Researcher: The target is a cyclophilin-like domain-containing protein from Bacillota: MAYQGWTEPIEQVGATDESKNENSHAVDGRIKLTFNNEEVIVKMDDNPTSRDFIRLLPLTLTLEDYAGTEKINYLEKRLSTVDAPSGIDPSVEDFTYYSPWGNMAIFYKDFHYSNGLIKLGKIESGIEKLANMTGIFTVKIEKMD

The starting antibody Fv, with its heavy (HC) and light (LC) chains each numbered sequentially, is: VH: QVQLVQSGAEVKKPGASVKVSCKASGYTFTNYKIHWVRQAPGQGLEYMGWINYDSGKTNYAQKFQGRVTMTRDTSISTVYMEVRRLRSDDTAVYYCATIHYDFDVWGQGTLVTVSS VL: DIVMTQSPSSLSASVGDRVTITCRASQNIYYPLHWYQHEPGKAPKLLIYAASYLQGGVTSRFSGSGSGTDFTLTISTLQPEDFATYYCLQLRSTIKTFGGGTKVDIK

Structure prediction before any mutation:
């Protein structure tokens, strides 16, 4: 293990093609949400919390509406809050984690500043596809290849 | 500063209806859920239901299903809660509130007295 | 509906006492639980959100703990302004529910 403050991989070598392969998904940072024959792509930020979320993938989970502003799911595992700001002011298309409740939250409307809210990424397009879903619906979340 | 201001006290007879208003001010967005809560004399807080201000979608607690109607008028930033077929045990202070994570704002309360 | 069973329904205490109030949910609600202080003639005041997070502007004498089904509000050193009724509220389900309340009276 050669990295300080990161995960502890078995091998550290100079700048080789294997080093680039180990970082490929983090560099691209895209994940895909599939639901109701629709597809939405999220560009993920690179922070300890987003990396923890990506490590859980692939996931199949349900989303439900919360407050008329976001779609949520209560994750089975809590994500790291290392280096997270105290909170954020979410915007439309923000893919977030609310640490006090342990839920992911995808905003389709603006909302006020919330303590403990952490941005994980942003939806590139198609937010209306999520916003228009009613009730509880199933989503598959996976890394882009 | 976000505030919820409710209409004044009401005195009603059994069998009548009452409509309480809750006006929002200081909001920079219009997509709040407005919750309604009441407290009858000597009783605890009782949850009644909510209305989504933007869409007008409602959900009512089972006890109030069929007697309560929540509406809104987006032109004046106001939601309404109506209780029909009033009974004496509907005497209570009625509150509107927006509750979302740590964002928590309550109206001042409206006393509704139902007496013959 | 999720039933919230709050205990005790009332208690008598002196200034300086440590007070502990509990709520039990009829099913797992994870963390979406708020604690409110309510005084007659005023709107309820949020003290603790998400089971254990102190609301801004609230004295650190208040603390919350628990998750799942069992939750506790603690007042470490009771002050004269703390004599009020306290409620838990679960926010896990679409229809929210309050506990029955705990009245804290002066001894």
């Amino acid at each position: 293990m050669a990295y300080q403050g990161w995960t502890e991989p078995i091998e550290q070598v100079g700048a080789t093609d294997e080093s680039k392969n180990e970082n490929s998904h983090a560099v691209d940072g895209r994940i895909k949400l599939t639901f109701n024959n629709e597809e939405v792509i999220v560009k993920m930020d690179d922070n300890p919390t987003s990396r923890d979320f990506i490590r859980l993938l692939p996931l199949t989970l349900t989303l439900e509406d919360y407050a008329g502003t976001e779609k949520i799911n209560y994750l089975e595992k809590r994500l790291s809050t290392v280096d997270a700001p105290s909170g954020i002011d979410p915007s439309v298309e923000d893919f977030t984690y609310y640490s006090p409740w342990g839920n992911m939250a995808i905003f389709y409307k603006d909302f006020h500043y919330s303590n403990g809210l952490i941005k994980l990424g942003k939806i590139e397009s198609g937010i209306e596809k999520l916003a228009n879903m009613t009730g509880i619906f199933t989503v598959k979340i996976e890394k882009m290849d | 500063q976000v505030q919820l201001v409710q209409s004044g006290a009401e005195v009603k007879k059994p069998g009548a209806s009452v409509k309480v208003s809750c006006k929002a001010s200081g909001y920079t967005f219009t997509n709040y859920k407005i919750h309604w809560v009441r407290q009858a004399p000597g009783q605890g807080l009782e949850y009644m239901g909510w209305i989504n201000y933007d869409s007008g979608k409602t959900n009512y607690a089972q006890k109030f299903q069929g007697r309560v109607t929540m509406t809104r008028d987006t032109s004046i930033s106001t939601v309404y809660m109506e209780v029909r077929r009033l009974r004496s045990d509907d005497t209570a202070v009625y509150y509107c509130a927006t509750i979302h994570y740590d964002f928590d704002v309550w109206g001042q309360g409206t006393l509704v007295t139902v007496s013959s | 509906d999720i039933v919230m069973t709050q205990s005790p329904s009332s208690l008598s205490a002196s200034v300086g006492d440590r007070v502990t109030i509990t709520c039990r949910a009829s099913q797992n609600i994870y963390y979406p639980l708020h604690w409110y202080q309510h005084e007659p003639g005023k709107a309820p005041k949020l003290l603790i959100y998400a089971a254990s997070y102190l609301q801004g502007g609230v004295t650190s004498r208040f603390s919350g703990s628990g998750s799942g089904t069992d939750f506790t509000l603690t007042i470490s050193t009771l002050q004269p302004e703390d004599f009020a009724t306290y409620y838990c509220l679960q926010l896990r389900s679409t229809i929210k529910t309050f506990g029955g309340g705990t009245k804290v009276d002066i001894k």

Modeller: Every structure and effect here comes from comparing computed predictions, not from measurement.

Researcher: HC Phe103 rests against the target's His112. Would Phe103Asp hurt binding?

Modeller: Yes, it's predicted to hurt. The mutant has no reliable placement, perhaps because a negative charge is poorly accommodated where the ring sat.

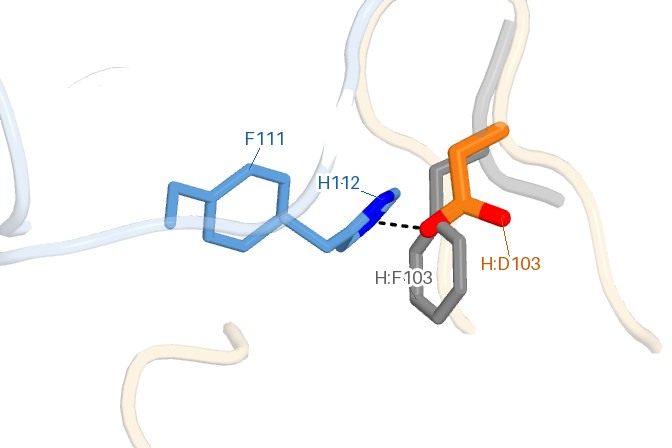
HC Phe103Asp near Phe111 and His112, with the old side chain gray, the new one orange and target residues blue. Dashes in these pictures mark polar contacts in a single prediction; only those that persist from model to model count as bonds in the text.

Researcher: HC Asn31 touches the target's Thr69 and Lys109 and hydrogen-bonds to its Asp110 backbone. HC Asp102 bonds to target Asn115, and LC Ala50 meets target Pro100. Suppose someone swaps in Asn31Thr, Asp102Leu and Ala50Ile. Is that an upgrade?

Modeller: No, a predicted downgrade, with an uncertain pose. Leucine's side chain cannot hydrogen-bond, but any of the swaps could be responsible.

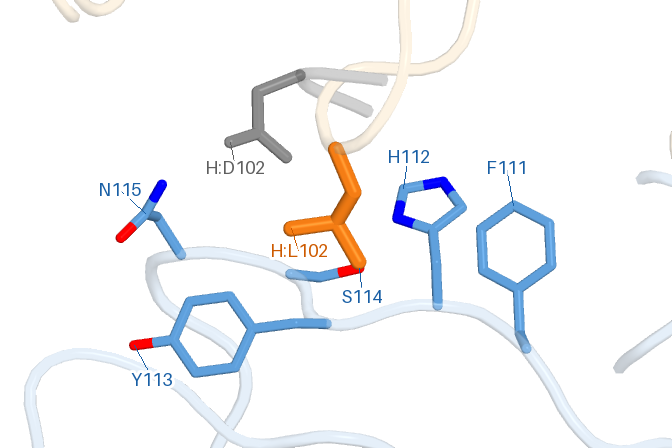
HC Asp102Leu, overlaid on the earlier pose, near target residues Phe111 to Asn115.

Researcher: HC Tyr101 contacts the target's Tyr66, Tyr98 and Trp101 and hydrogen-bonds to its Glu70 and Asn103. LC Arg92 touches target Tyr74. How do HC Tyr101Ile, HC Phe103Leu and LC Arg92Gln together change affinity?

Modeller: They probably lower it. The new contacts are unclear, though isoleucine offers neither tyrosine's ring nor its hydroxyl, which may contribute.

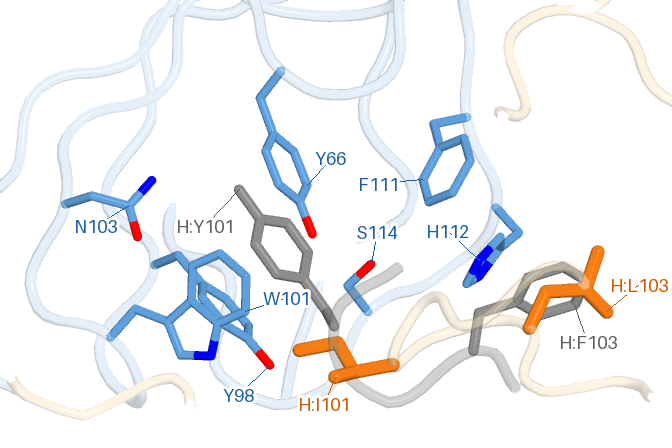
HC Tyr101Ile and Phe103Leu, overlaid on the earlier pose, near the target's Tyr98, Trp101 and His112.

Researcher: HC Phe29 has no steady target contact. Can Phe29Tyr be regarded as beneficial alongside HC Asp102Leu and LC Arg92Lys, at the positions touching target Asn115 and Tyr74?

Modeller: No, the set is predicted to be detrimental, with no dependable pose. Leu102 recurs in a weaker mutant, which makes it a suspect without isolating it.

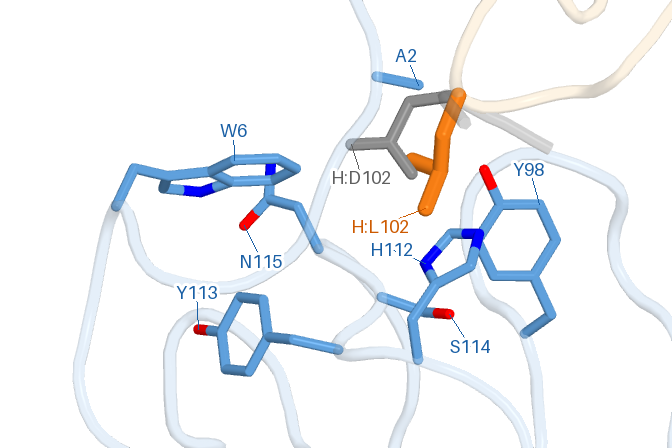
HC Asp102Leu near the target's Tyr98, Ser114 and Asn115.

Researcher: HC Asp54 forms a salt bridge with target Lys109. HC His100 contacts the target's Tyr66, Ala67 and Phe111 and, like HC Tyr101, bonds to its Glu70. Would Asp54Glu, His100Ile and Tyr101Trp be a step backward?

Modeller: Yes, predicted binding worsens, and the placement is doubtful. Altering both partners of Glu70 at once may disrupt that polar anchor.

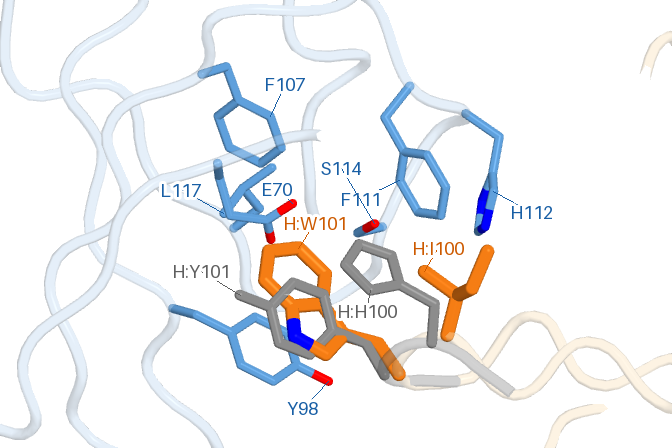
HC Tyr101Trp and His100Ile, overlaid on the earlier pose, near the target's Glu70, Tyr98 and Phe111.

Researcher: LC Arg92 lies against target Tyr74. Classify the effect of Arg92Tyr alone on binding.

Modeller: Essentially unchanged in the prediction, so the starting design remains the running best. Arginine may be dispensable here, although the pose is too uncertain to show what tyrosine does.

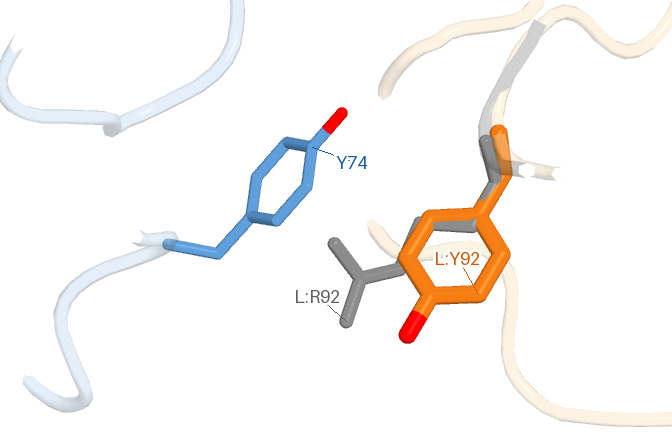
LC Arg92Tyr beside the target's Tyr74.

Researcher: LC Ala50 sits against target Pro100. Would Ala50Val hurt binding?

Modeller: Yes, it's predicted to hurt. No trustworthy pose emerges, but the earlier isoleucine mutant also fares worse, so there may be little room for a branched side chain.

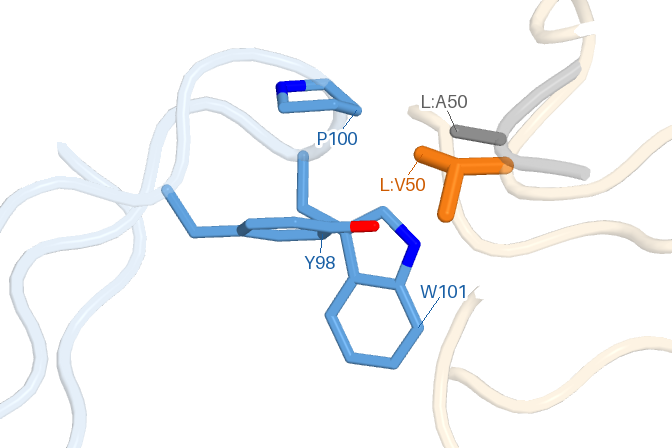
LC Ala50Val, overlaid on the earlier pose, near the target's Tyr98, Pro100 and Trp101.

Researcher: HC Lys33 touches target Ala67. Suppose someone swaps in Lys33Tyr. Is that an upgrade?

Modeller: Yes, a large predicted upgrade, and it becomes the running best. Tyrosine covers the target's Ala67 and Gly68 and hydrogen-bonds to the Gly68 backbone. An uncharged ring probably suits this stretch of small residues better than lysine does.

Elsewhere, HC Tyr32 reaches target His112, LC Tyr30 reaches target Tyr74, and LC Arg92 forms a salt bridge with target Glu64. HC Tyr101 loses the target's Tyr66 and Asn103, and LC Tyr31 loses its Arg78.

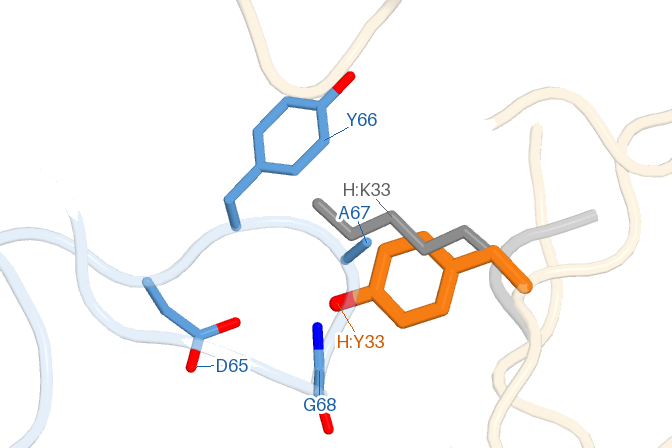
HC Lys33Tyr beside the target's Ala67 and Gly68.

Researcher: HC Asp102, HC Phe103 and LC Tyr30 now meet the target's Asn115, His112 and Tyr74, respectively. How do Asp102Glu, Phe103Met and Tyr30Trp change affinity?

Modeller: They probably lower it relative to the running best. Glutamate bonds to the target's Tyr98 and Asn115 backbone, while methionine and tryptophan keep their predecessors' partners. These contacts don't explain the decline.

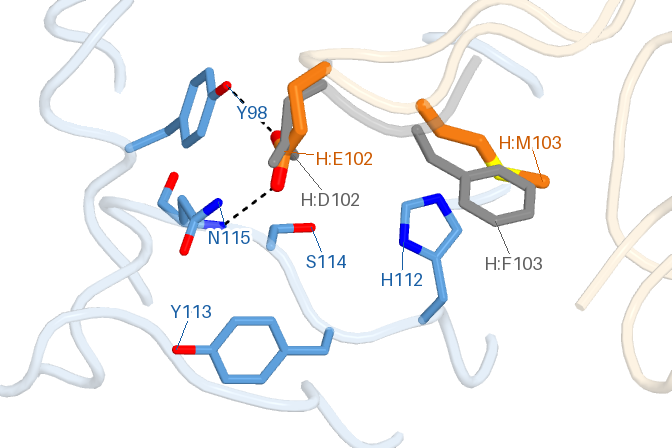
HC Asp102Glu and Phe103Met near the target's Tyr98, His112 and Asn115.

Researcher: HC Tyr101 still engages the target's Glu70, Tyr98 and Trp101, HC Phe103 its His112, and LC framework residue Tyr49 its Pro100. Can Tyr101Asp, Phe103Gln and Tyr49Phe be regarded as beneficial?

Modeller: No, they're predicted to be strongly detrimental, leaving the pose unresolved. Aspartate might repel target Glu70 while giving up the aromatic contacts, though the other swaps could contribute.

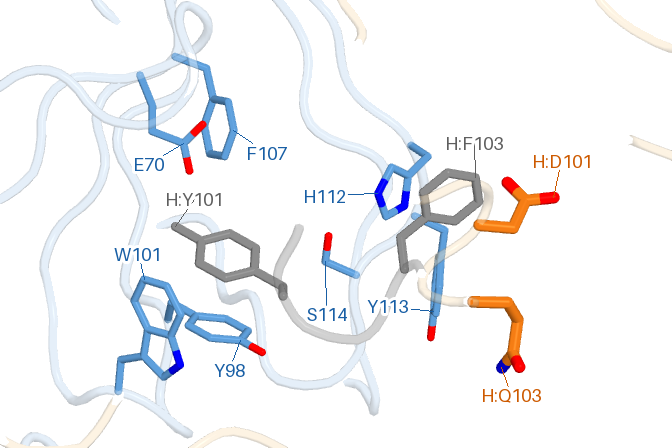
HC Tyr101Asp and Phe103Gln, overlaid on the earlier pose, near the target's Glu70, Trp101 and His112.

Researcher: LC Tyr30 touches target Tyr74, and LC Tyr53 touches target Pro100. Would Tyr30Arg and Tyr53Lys, with HC Tyr101Pro beside target Glu70, be a step backward?

Modeller: Yes, predicted binding worsens sharply, with no convincing placement. The aromatic rings all disappear together, and proline may also distort the third HC binding loop.

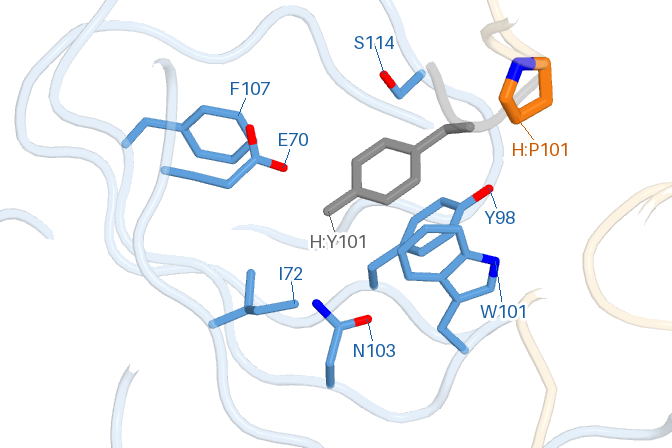
HC Tyr101Pro, overlaid on the earlier pose, near the target's Glu70, Tyr98 and Trp101.

Researcher: HC Tyr33 covers the target's Ala67 and Gly68, HC Asn52 grazes that Gly68, and HC Phe103 meets target His112. Classify the combined effect of Tyr33Leu, Asn52Asp and Phe103Asn.

Modeller: Increased predicted binding, making this the running best. Leucine keeps only Ala67, aspartate brushes the target's Gly68 and Lys109, and asparagine bonds to its Tyr113 backbone. LC Leu91 also gains a backbone hydrogen bond to target Tyr66. Attraction to Lys109 may help, but no swap earns individual credit.

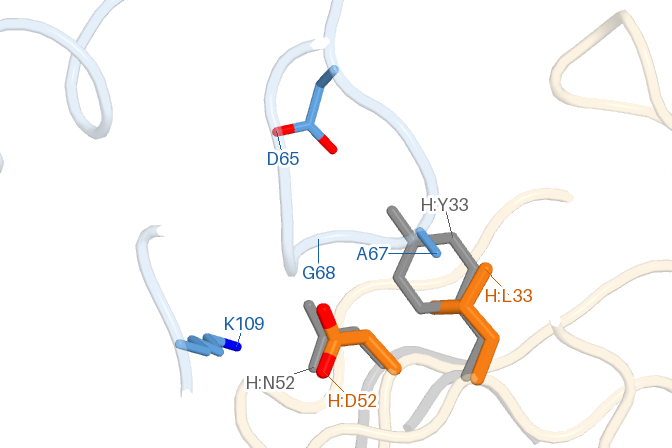
HC Tyr33Leu and Asn52Asp near the target's Ala67, Gly68 and Lys109.

Researcher: HC Leu33 touches target Ala67, HC Asn103 bonds to target Tyr113, and LC Tyr30 contacts target Tyr74. Would Leu33Tyr, Asn103Phe and Tyr30Gly hurt binding?

Modeller: No, they should help, actually, and this becomes the running best, retaining HC Asp52. Tyr33 recovers its bond to the target's Gly68, and Phe103 rests against its Phe111 and His112. Glycine makes no steady contact, while LC Lys96 gains a hydrogen bond to target Tyr66. The restored rings may outweigh the lost one, or glycine may let its loop settle better.

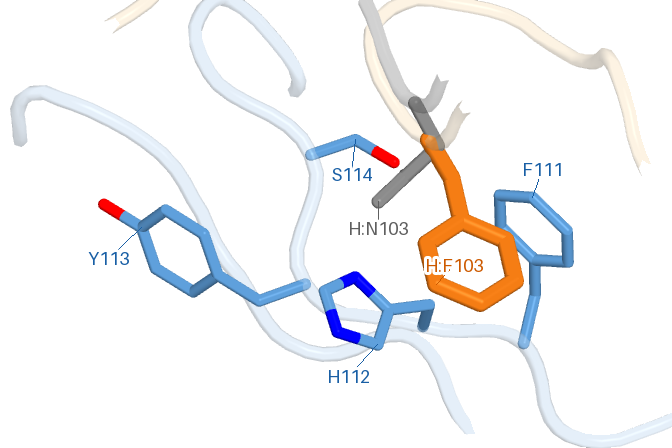
HC Asn103Phe near the target's Phe111, His112 and Tyr113.

Researcher: HC Tyr32 now touches target Phe111, and LC Arg92 target Tyr74. HC Tyr101 bonds to the target's Glu70 and Asn103 beside its Tyr98 and Trp101. Suppose someone swaps in Tyr32Met, Tyr101Gln and Arg92Thr. Is that an upgrade?

Modeller: No, a large predicted downgrade, without a reliable pose. Glutamine can hydrogen-bond but lacks the ring. Every mutant replacing Tyr101 fares worse, suggesting it matters, though it never changes alone.

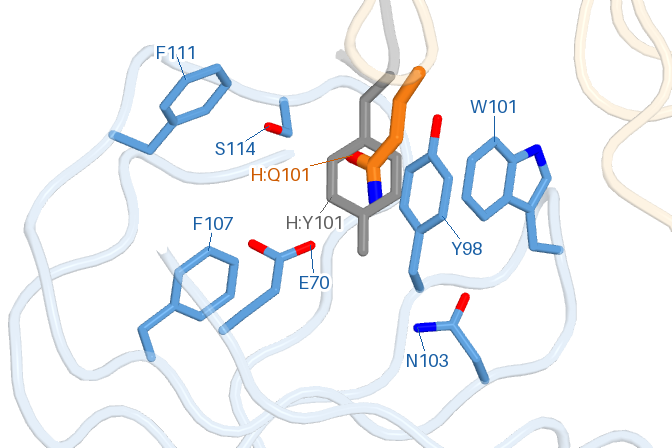
HC Tyr101Gln near the target's Glu70, Tyr98, Trp101 and Asn103.

Researcher: Which design is best overall?

Modeller: The one carrying HC Lys33Tyr, HC Asn52Asp and LC Tyr30Gly. It has a confidently modelled interface and is predicted to bind far better than the start: VH: QVQLVQSGAEVKKPGASVKVSCKASGYTFTNYYIHWVRQAPGQGLEYMGWIDYDSGKTNYAQKFQGRVTMTRDTSISTVYMEVRRLRSDDTAVYYCATIHYDFDVWGQGTLVTVSS VL: DIVMTQSPSSLSASVGDRVTITCRASQNIGYPLHWYQHEPGKAPKLLIYAASYLQGGVTSRFSGSGSGTDFTLTISTLQPEDFATYYCLQLRSTIKTFGGGTKVDIK

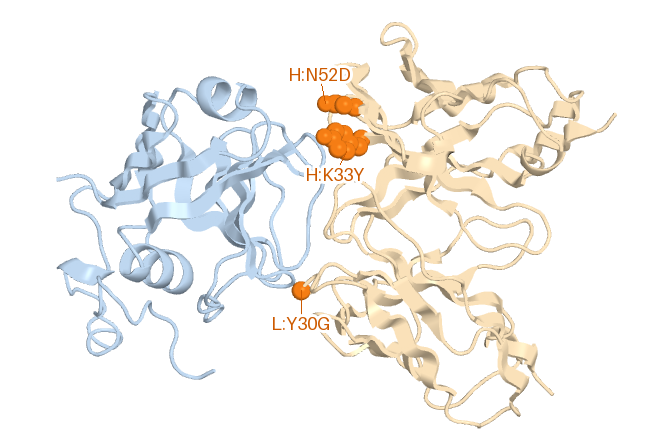
The final complex, with the target pale blue, the binder pale orange and the changed side chains as orange spheres.

Researcher: What does this target want from a binder?

Modeller: The predictions most clearly favor tyrosine over lysine at HC position 33, against the target's Ala67 and Gly68. They also favor keeping HC His100 and Tyr101, which combine ring contacts with hydrogen bonds to target Glu70. HC Asp52 and Asp54 both form salt bridges with target Lys109, and HC Asp102 supplies a polar partner for target Asn115. HC Phe103 suits the target's Phe111 and His112, although asparagine appears tolerable there in combination.

LC Tyr31, Pro32 and Leu91 give target Trp101 a hydrophobic surface, while LC Ala50 and Tyr53 meet target Pro100. LC position 30 seems not to need a side chain.

The predictions argue against branched residues at LC position 50, aspartate at HC position 103 and, less directly, losing HC Tyr101 or putting leucine at HC position 102.